Scientist: The target is the large ribosomal subunit protein eL38 from Neurospora crassa: MPQEIGDIKKFIEICRRKDASAARIKKNKATQQIKFKVRCQKYLYTLVLKDSDKAEKLKASLPPSLTIADVAKRNKKQTA

The starting antibody Fv is: VH: QVQLQESGPGLVKPSQTLSLTCSFSGFSLNDDFVDLGWIRQPSGKGLEWLAYIYGGRYTRYNPSLKSRLTISKDTSKNQVSLKITSVTAADTAVYFCARGDLDDDDYWGQGTLVTVSS VL: DIQMTQSTSSLSASVGDRVTITCRASQRINGFLAWYQQKPGKAVKLLIYYASRLQSGVPSRFSGSGSGTDYTLTISSLQQEDFATYFCQQHYDGSPTFGQGTKLEIK

Here is the predicted structure of the unmutated complex.
């Protein structure tokens, strides 16, 4: 599968795979680009959107079991 | 600032094990969006990938060298290590540590020269 | 493994020239191709990813194109600082193999 995904429905399908472990959402305010990334083992799939309403709808459509992270938020657990 | 620094033995005798360490700062191996690995370059030759840890946990090895390679991580020390067993003169190269997300964050160390010689 | 071939090992050019460097994959790689620049004494630098996307901070005189098995890097007006070795790399199958490199030398 290509790493770049142009179809929102196909990206949601990838996010529902058993090997989908984490997602990241990053907005560049200067370009208005919103990048969604999903980690599937060695692959990192990317969808790029410019429409913030579509981005919010996509975010709400992601599987609730999928962890969504900002770039810096995967910290160690406090018990470790 | 993201920084990567390789360290290695400089000189290794044939048949010994080569051990390399990549010390890094500005990111964590607990990040699912970090890919980190090793690439080498023999003098006057091209680049050859050796091993990668994808998302901090999924390892891949170059199939031509797989039986001799071990990549490992120490998250608490911000280090990734590579071992190459049974070295020969063909393993003489500059060894690079690299982090590559490709579209946002691609960083390489300066490289460390390892010479395999009697 | 997917083999990457850069058929030209060295290329001579002058400042201001338009330069094209080629790379061929042993199978289709769906545009998952990167171009790197290497200069002596400097860190290796990513120029192009996904065949045609310019990395942040890379001058717009660099461009990439291609599909299937055949890919090119173009420098539209060569500058003094562009004399370096250029490598293609595929990242299609999780085995990031490199081309042999093309050394760009001053004429």
């Amino acid at each position: 599968m290509p790493q770049e995904i142009g179809d929102i429905k196909k990206f949601i399908e990838i996010c529902r795979r058993k090997d989908a472990s984490a997602a990241r959402i990053k907005k560049n305010k200067a370009t208005q680009q919103i990048k969604f990334k999903v980690r599937c083992q060695k692959y990192l799939y990317t969808l790029v959107l410019k429409d913030s309403d579509k981005a919010e709808k996509l975010k709400a459509s992601l599987p609730p079991s999928l962890t969504i992270a900002d770039v810096a938020k995967r910290n160690k657990k406090q018990t470790a | 600032q993201v920084q990567l620094q390789e360290s290695g033995p400089g000189l290794v005798k044939p048949s010994q094990t080569l051990s390399l360490t990549c010390s890094f700062s500005g990111f964590s191996l607990n990040d699912d969006f970090v890919d980190l690995g090793w690439i080498r370059q023999p003098s006057g030759k091209g680049l050859e990938w050796l091993a990668y840890i994808y998302g901090g946990r999924y390892t891949r090895y170059n199939p031509s060298l797989k039986s001799r390679l071990t990549i490992s991580k120490d998250t608490s020390k911000n280090q990734v290590s590579l071992k190459i067993t049974s070295v020969t003169a063909a393993d003489t190269a500059v060894y690079f540590c690299a982090r590559g997300d490709l579209d946002d964050d691609d960083y390489w160390g300066q490289g460390t020269l390892v010479t395999v010689s009697s | 493994d997917i083999q990457m071939t850069q058929s030209t090992s060295s290329l001579s050019a002058s400042v201001g020239d338009r330069v094209t460097i080629t790379c061929r994959a042993s199978q289709r790689i769906n545009g998952f191709l990167a171009w790197y620049q290497q200069k002596p004494g400097k860190a290796v630098k990513l120029l192009i990813y996904y065949a045609s996307r310019l990395q942040s901070g890379v001058p717009s005189r660099f461009s990439g194109s291609g599909s299937g098995t055949d890919y090119t890097l173009t420098i539209s007006s060569l500058q003094q600082e562009d004399f370096a070795t250029y490598f293609c790399q595929q990242h299609y199958d999780g085995s990031p193999t490199f081309g042999q490199g093309t050394k760009l030398e001053i004429k």

Colleague: All the structures here, and the outcomes judged from their interfaces, are computed rather than measured.

Scientist: Numbering sequentially along the heavy chain (HC) and light chain (LC), is the binder with HC Tyr58Asn predicted to be weaker or stronger?

Colleague: Much weaker, in the model. This CDR-H2 tyrosine rests against target Gln41, and with asparagine the binder has no reliable placement. The smaller, polar side chain probably cannot replace the ring's surface.

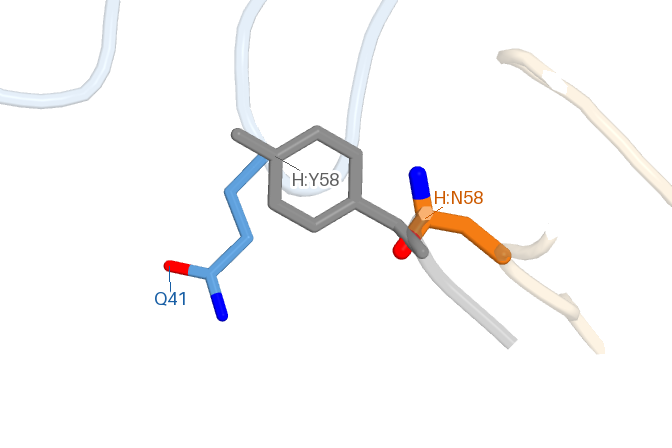
HC Tyr58Asn beside target Gln41, with the old side chain gray, the new one orange and the target blue. Throughout, dashed lines are the polar contacts of just the one model drawn; the text follows the consensus of the predictions, so the two can differ.

Scientist: Should HC Arg57Gly be considered a gain-of-binding variant?

Colleague: No, predicted binding falls sharply, and the pose becomes uncertain. The arginine has no consistent target contact, so contacts don't explain this. Glycine may make CDR-H2 too flexible.

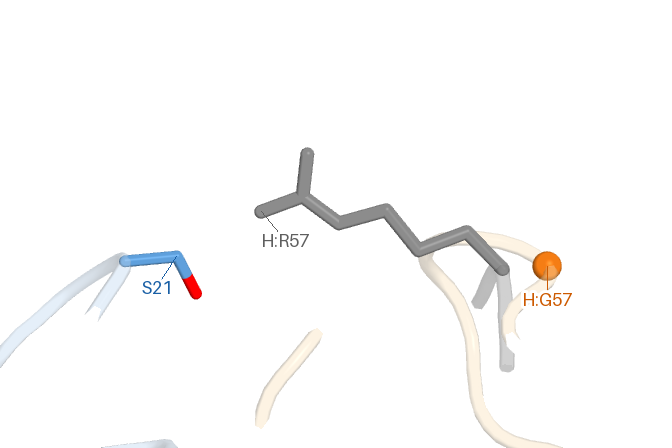
HC Arg57Gly with target Ser21.

Scientist: In the model, do HC Tyr54Glu and LC Tyr50Asn together tighten or loosen the complex?

Colleague: They loosen it. HC Tyr54 lies against target Lys42, and LC Tyr50 against target Gln3. After the edits the pose shifts, with the glutamate hydrogen-bonding to the target's Met1 backbone and the asparagine to its Glu4. Those bonds apparently don't repay the lost aromatic packing.

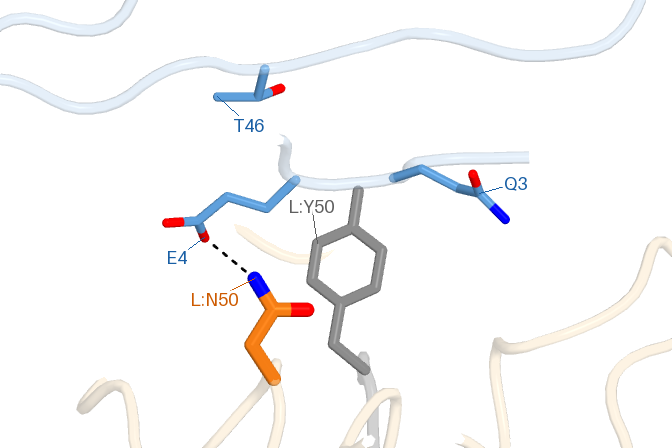
LC Tyr50Asn with target Gln3, Glu4 and Thr46.

Scientist: Does HC Tyr58Asn with LC His91Phe make this a weaker binder?

Colleague: Yes, it is predicted to be weaker. Beforehand, the tyrosine meets target Gln41 and the histidine only grazes target Gln3. The variant has no trustworthy pose from which to read new contacts.

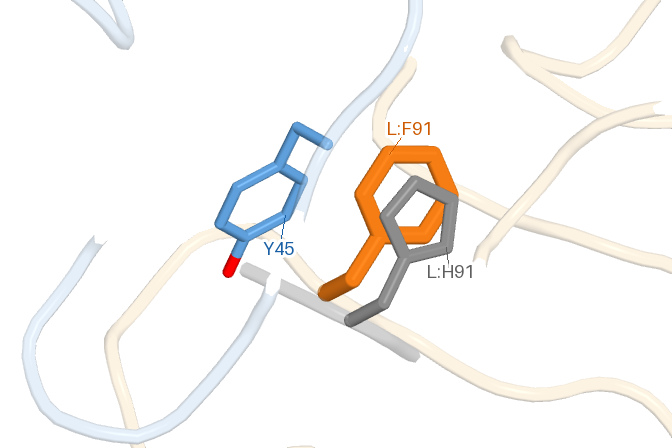
LC His91Phe near target Tyr45, with the old binder laid onto the new pose.

Scientist: Weaker or stronger with HC Gly100Gln and LC Phe32Tyr?

Colleague: Far stronger by prediction, and this becomes the running best. Glutamine reaches target Met1, where glycine offers no steady contact. Tyrosine keeps the ring against target Gln3 and adds a hydrogen bond to the target's Glu4 backbone. HC Asp35 and HC Tyr52 also engage Met1. A better grip on the target's N-terminus seems responsible, though neither edit can be credited alone.

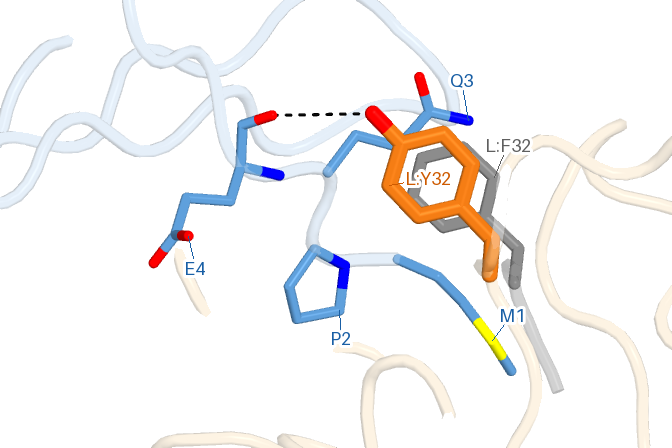
LC Phe32Tyr with target Met1 through Glu4.

Scientist: On that background, does HC Tyr58Asn count as a gain of binding?

Colleague: No, it is a large predicted loss. The tyrosine here covers target Gln41 and Lys42, while asparagine holds neither. HC Tyr54 moves from the target's Lys42 to its Arg39 and Gln41, evidently without compensating.

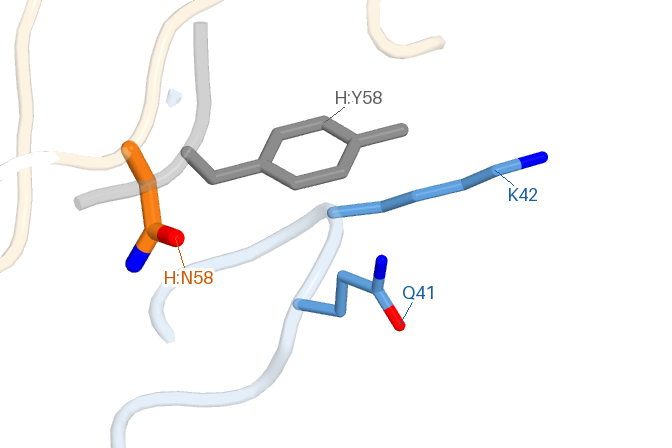
HC Tyr58Asn with target Gln41 and Lys42.

Scientist: Does LC Tyr32Thr tighten or loosen the modelled complex?

Colleague: It tightens it slightly and joins the running best. Threonine gives up both the packing against target Gln3 and the bond to target Glu4. HC Arg57 gains a hydrogen bond to target Ser21, but the contacts don't clearly explain the improvement.

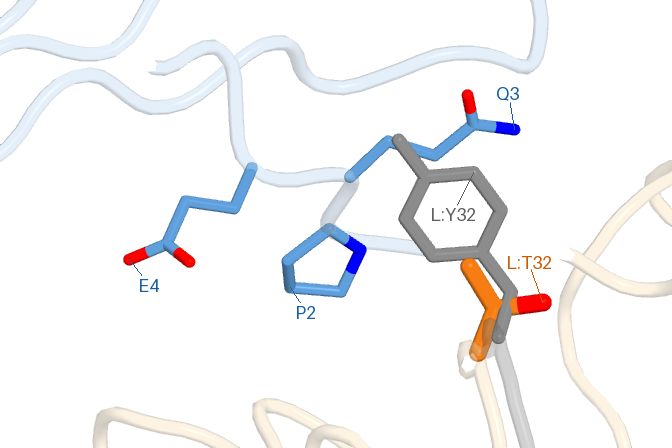
LC Tyr32Thr with target Pro2, Gln3 and Glu4.

Scientist: Do HC Asp32Pro and HC Tyr58Asn weaken the binder?

Colleague: Yes, greatly, in the prediction. Proline keeps the contact with target Ala22 and the backbone hydrogen bond to target Arg39, and now leans on that arginine too. Asparagine hydrogen-bonds to target Gln41 instead of packing against it. Given its earlier results, asparagine is the likelier cause.

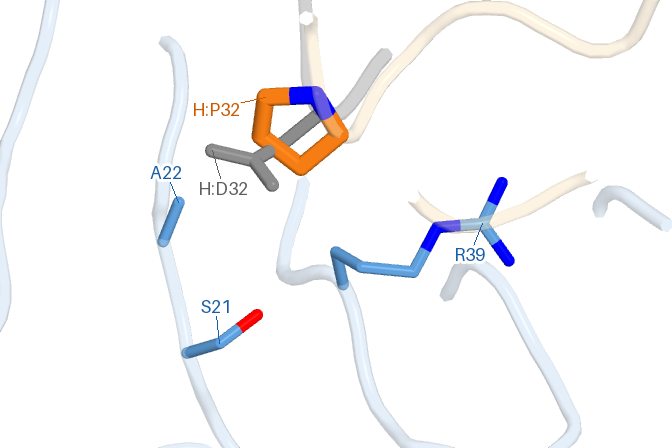
HC Asp32Pro with target Ser21, Ala22 and Arg39.

Scientist: Is the binder weaker or stronger with HC Tyr58Glu and HC Asp101Lys?

Colleague: Far weaker, as computed. Glutamate still touches target Gln41. Lysine, replacing an aspartate that only brushes target Pro2, puts positive charge near target Arg24, and HC Asp104 loses its salt bridges to target Arg24 and Lys35. Repulsion at this basic patch is plausible, though either edit may contribute.

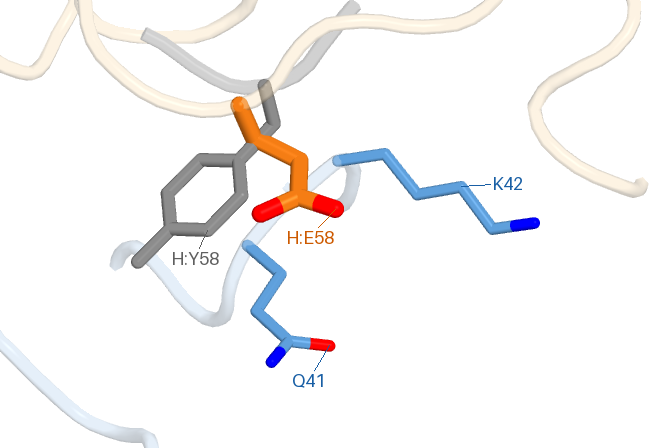
HC Tyr58Glu with target Gln41 and Lys42.

Scientist: Is HC Tyr58Asn with HC Arg60Tyr a gain-of-binding variant?

Colleague: No, modelled binding drops steeply. The new tyrosine removes a positive charge beside target Lys42, packs against it and target Gln41, and bonds to the latter's backbone. But asparagine lets go of Gln41 and the pose shifts, so the nearby ring seems no substitute for HC Tyr58.

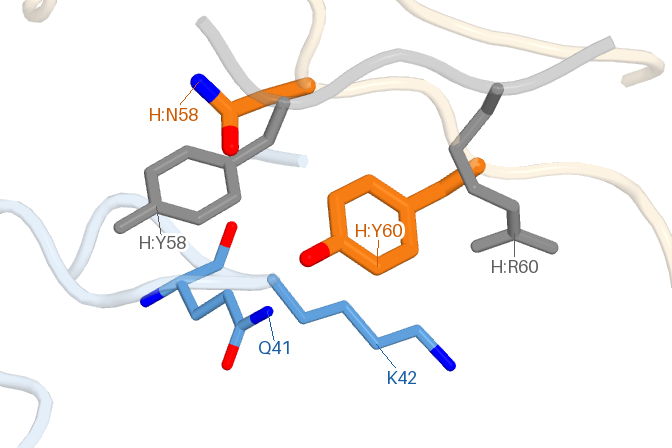
HC Arg60Tyr and HC Tyr58Asn with target Gln41 and Lys42.

Scientist: Do HC Tyr58Leu and LC Asp93Ile tighten or loosen the complex?

Colleague: Neither; modelled binding is about the same, so the running best stays. Leucine keeps the contact with target Gln41 and reaches target Lys42, while isoleucine, like the aspartate, only skims target Tyr43. This suggests that nonpolar bulk can serve at HC position 58 without a ring.

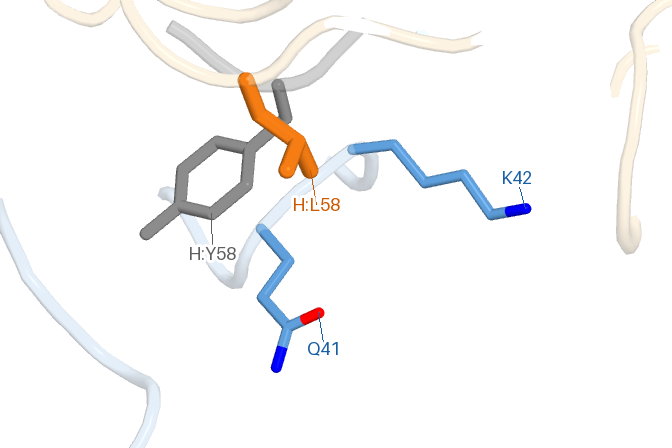
HC Tyr58Leu with target Gln41 and Lys42.

Scientist: Does pairing HC Asp32Pro with HC Arg60Tyr make a weaker binder?

Colleague: No, a slightly stronger one by prediction, and both edits enter the running best. Proline preserves the contacts with target Ala22 and Arg39, and tyrosine lies against target Lys42 without arginine's like charge. Less repulsion or a stiffer CDR-H1 could account for it.

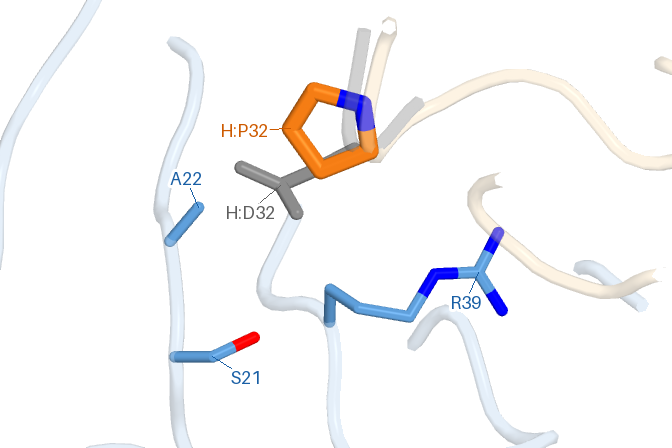
HC Asp32Pro with target Ser21, Ala22 and Arg39.

Scientist: Weaker or stronger with HC Asp103Leu?

Colleague: Much weaker, the model says. This CDR-H3 aspartate forms salt bridges with target Lys35 and Lys37. Leucine keeps the backbone bond to Lys35 and packs against target Pro2 and Thr46, but cannot pair with a charge. Although neighbouring HC aspartates pick up Lys37, an acid at this spot appears important.

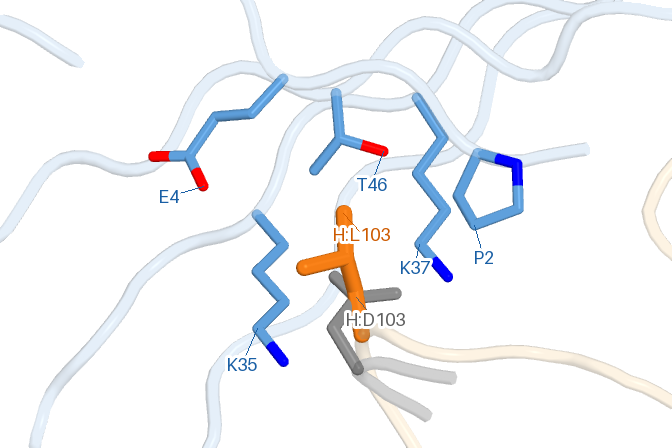
HC Asp103Leu with target Pro2, Glu4, Lys35, Lys37 and Thr46.

Scientist: Should HC Leu102Phe be considered a gain of binding?

Colleague: No, it loses predicted binding. Phenylalanine keeps leucine's contact with target Pro2 and adds target Met1, but HC Gln100 loses Met1 and HC Asp103 loses its salt bridge to target Lys35. The larger ring may displace its neighbours.

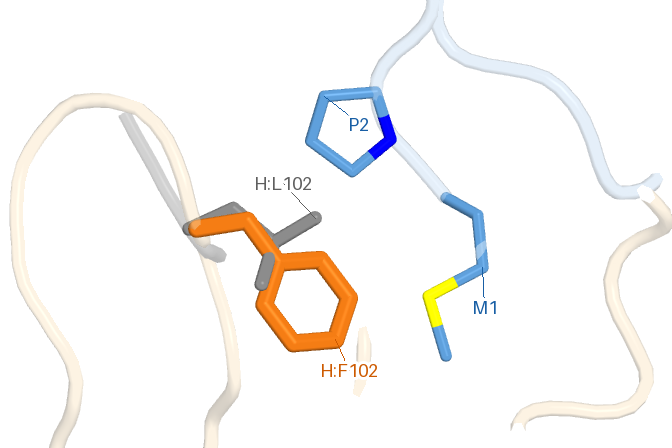
HC Leu102Phe with target Met1 and Pro2.

Scientist: In the model, do HC Tyr58Asn and HC Asp101Asn tighten or loosen the complex?

Colleague: They loosen it. HC Asn58 trades packing against target Gln41 for a bond to its backbone, and HC Asn101, like the aspartate, makes only glancing contacts. HC Tyr52 and HC Gln100 also release target Met1, so reduced packing may be the cost.

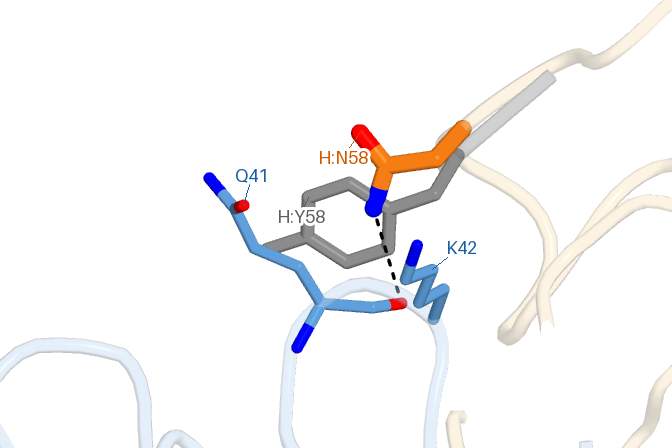
HC Tyr58Asn with target Gln41 and Lys42.

Scientist: Does HC Pro32Gln weaken the binder?

Colleague: No, predicted binding is essentially unchanged, and proline stays. Glutamine retains the contacts with target Ala22 and Arg39 and adds a hydrogen bond to target Ser21. Aspartate, proline and glutamine all make the backbone bond to Arg39, which may be why the side chain matters little.

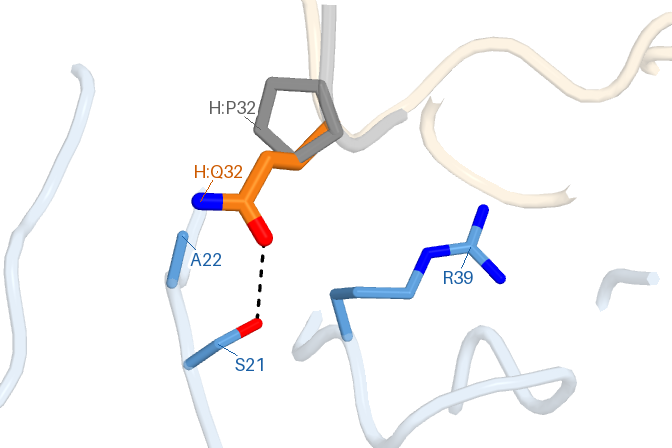
HC Pro32Gln with target Ser21, Ala22 and Arg39.

Scientist: Weaker or stronger with LC Thr32Tyr and LC Arg53Lys?

Colleague: Neither, by prediction, so the pair is not kept. Tyrosine regains the target's Gln3 and its Glu4 backbone, and lysine preserves arginine's salt bridge to Glu4. The added contacts bring no evident benefit.

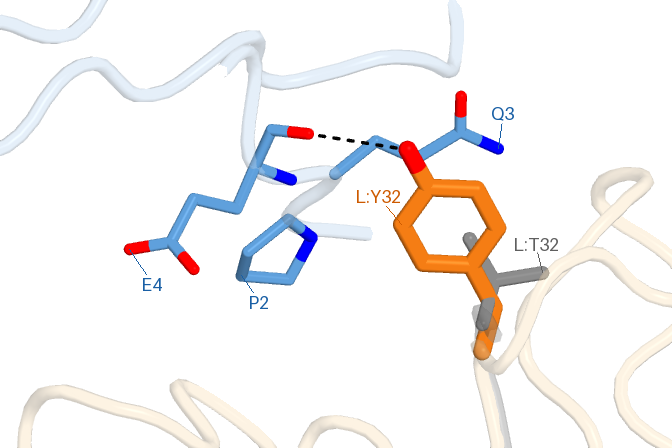
LC Thr32Tyr with target Pro2, Gln3 and Glu4.

Scientist: Is HC Phe33Tyr with LC Tyr50Leu a gain-of-binding variant?

Colleague: No, it shows a large computed loss. The phenylalanine nestles among target Ala22, Ala23, Arg24, Lys37 and Leu44. Tyrosine bonds to the alanines' backbones but leaves Lys37 and Leu44, perhaps to accommodate its hydroxyl. Meanwhile, leucine scarcely reaches target Pro2 and Glu4, which LC Tyr50 covers. Either loss could matter.

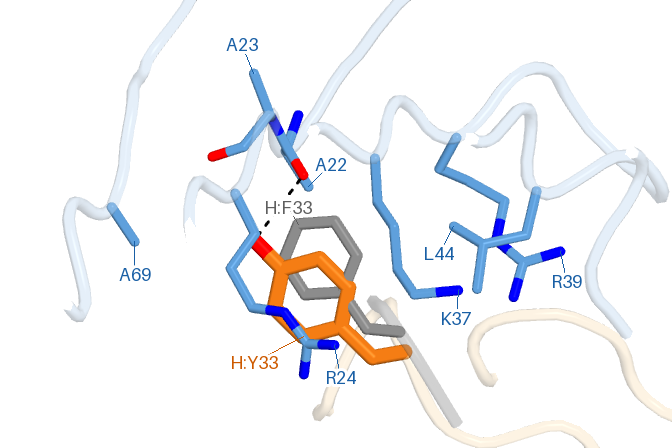
HC Phe33Tyr with target residues including Ala22, Ala23, Arg24, Lys37 and Leu44.

Scientist: Does LC Arg53Lys alone tighten or loosen the complex?

Colleague: Neither; modelled binding hardly moves, and arginine stays. The salt bridge to target Glu4 fades to a faint contact, suggesting that it contributes little.

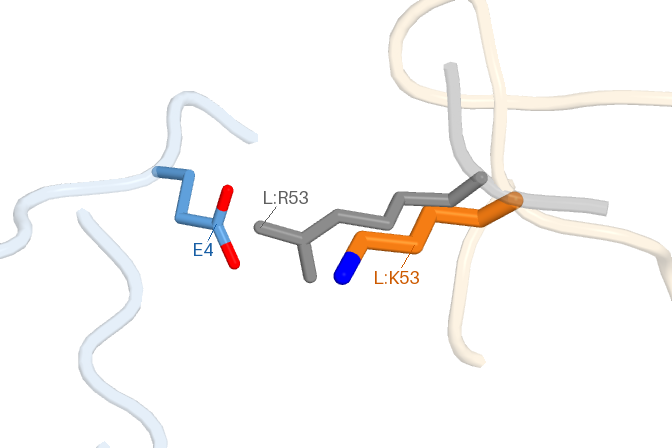
LC Arg53Lys with target Glu4.

Scientist: Which design is best overall?

Colleague: The one carrying HC Asp32Pro, HC Arg60Tyr, HC Gly100Gln and LC Phe32Thr. Its interface is confidently modelled, and it is predicted to bind far better than the start: VH: QVQLQESGPGLVKPSQTLSLTCSFSGFSLNDPFVDLGWIRQPSGKGLEWLAYIYGGRYTYYNPSLKSRLTISKDTSKNQVSLKITSVTAADTAVYFCARQDLDDDDYWGQGTLVTVSS VL: DIQMTQSTSSLSASVGDRVTITCRASQRINGTLAWYQQKPGKAVKLLIYYASRLQSGVPSRFSGSGSGTDYTLTISSLQQEDFATYFCQQHYDGSPTFGQGTKLEIK

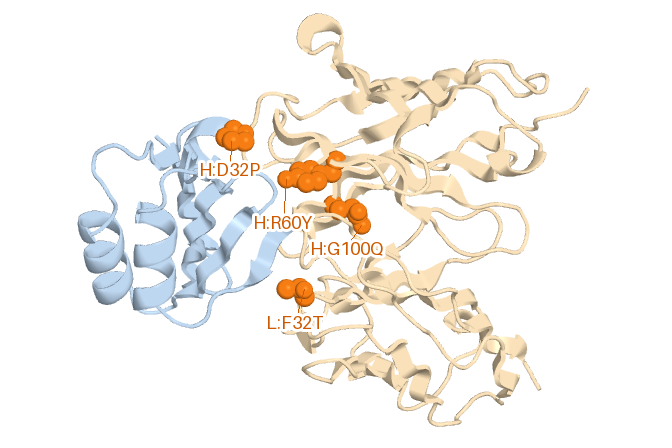
The final complex, with the target pale blue, the binder pale orange and side chains that differ from the start as orange spheres.

Scientist: What does this target want from a binder?

Colleague: The predictions favor an acidic CDR-H3, with HC Asp103 facing target Lys35 and Lys37, and HC Asp104 facing target Arg24 and Lys26. They favor bulky, uncharged side chains at the target's Gln41 and Lys42 loop, especially at HC position 58, flanked by HC Tyr54 and HC Tyr60. The best model also surrounds target Met1 and Pro2 with HC Gln100, HC Leu102, LC Tyr50 and LC His91, seats HC Phe33 against the target's strands, and pairs HC Asp35 with target Arg39.

HC position 32 and LC positions 32 and 53 look tolerant. The predictions argue against asparagine at HC 58, glycine at HC 57, phenylalanine at HC 102 and leucine in place of the acid at HC 103. Less certainly, since these edits come in pairs, they discourage positive charge at HC 101, a hydroxyl on HC Phe33, and removing the rings at HC 54 or LC 50.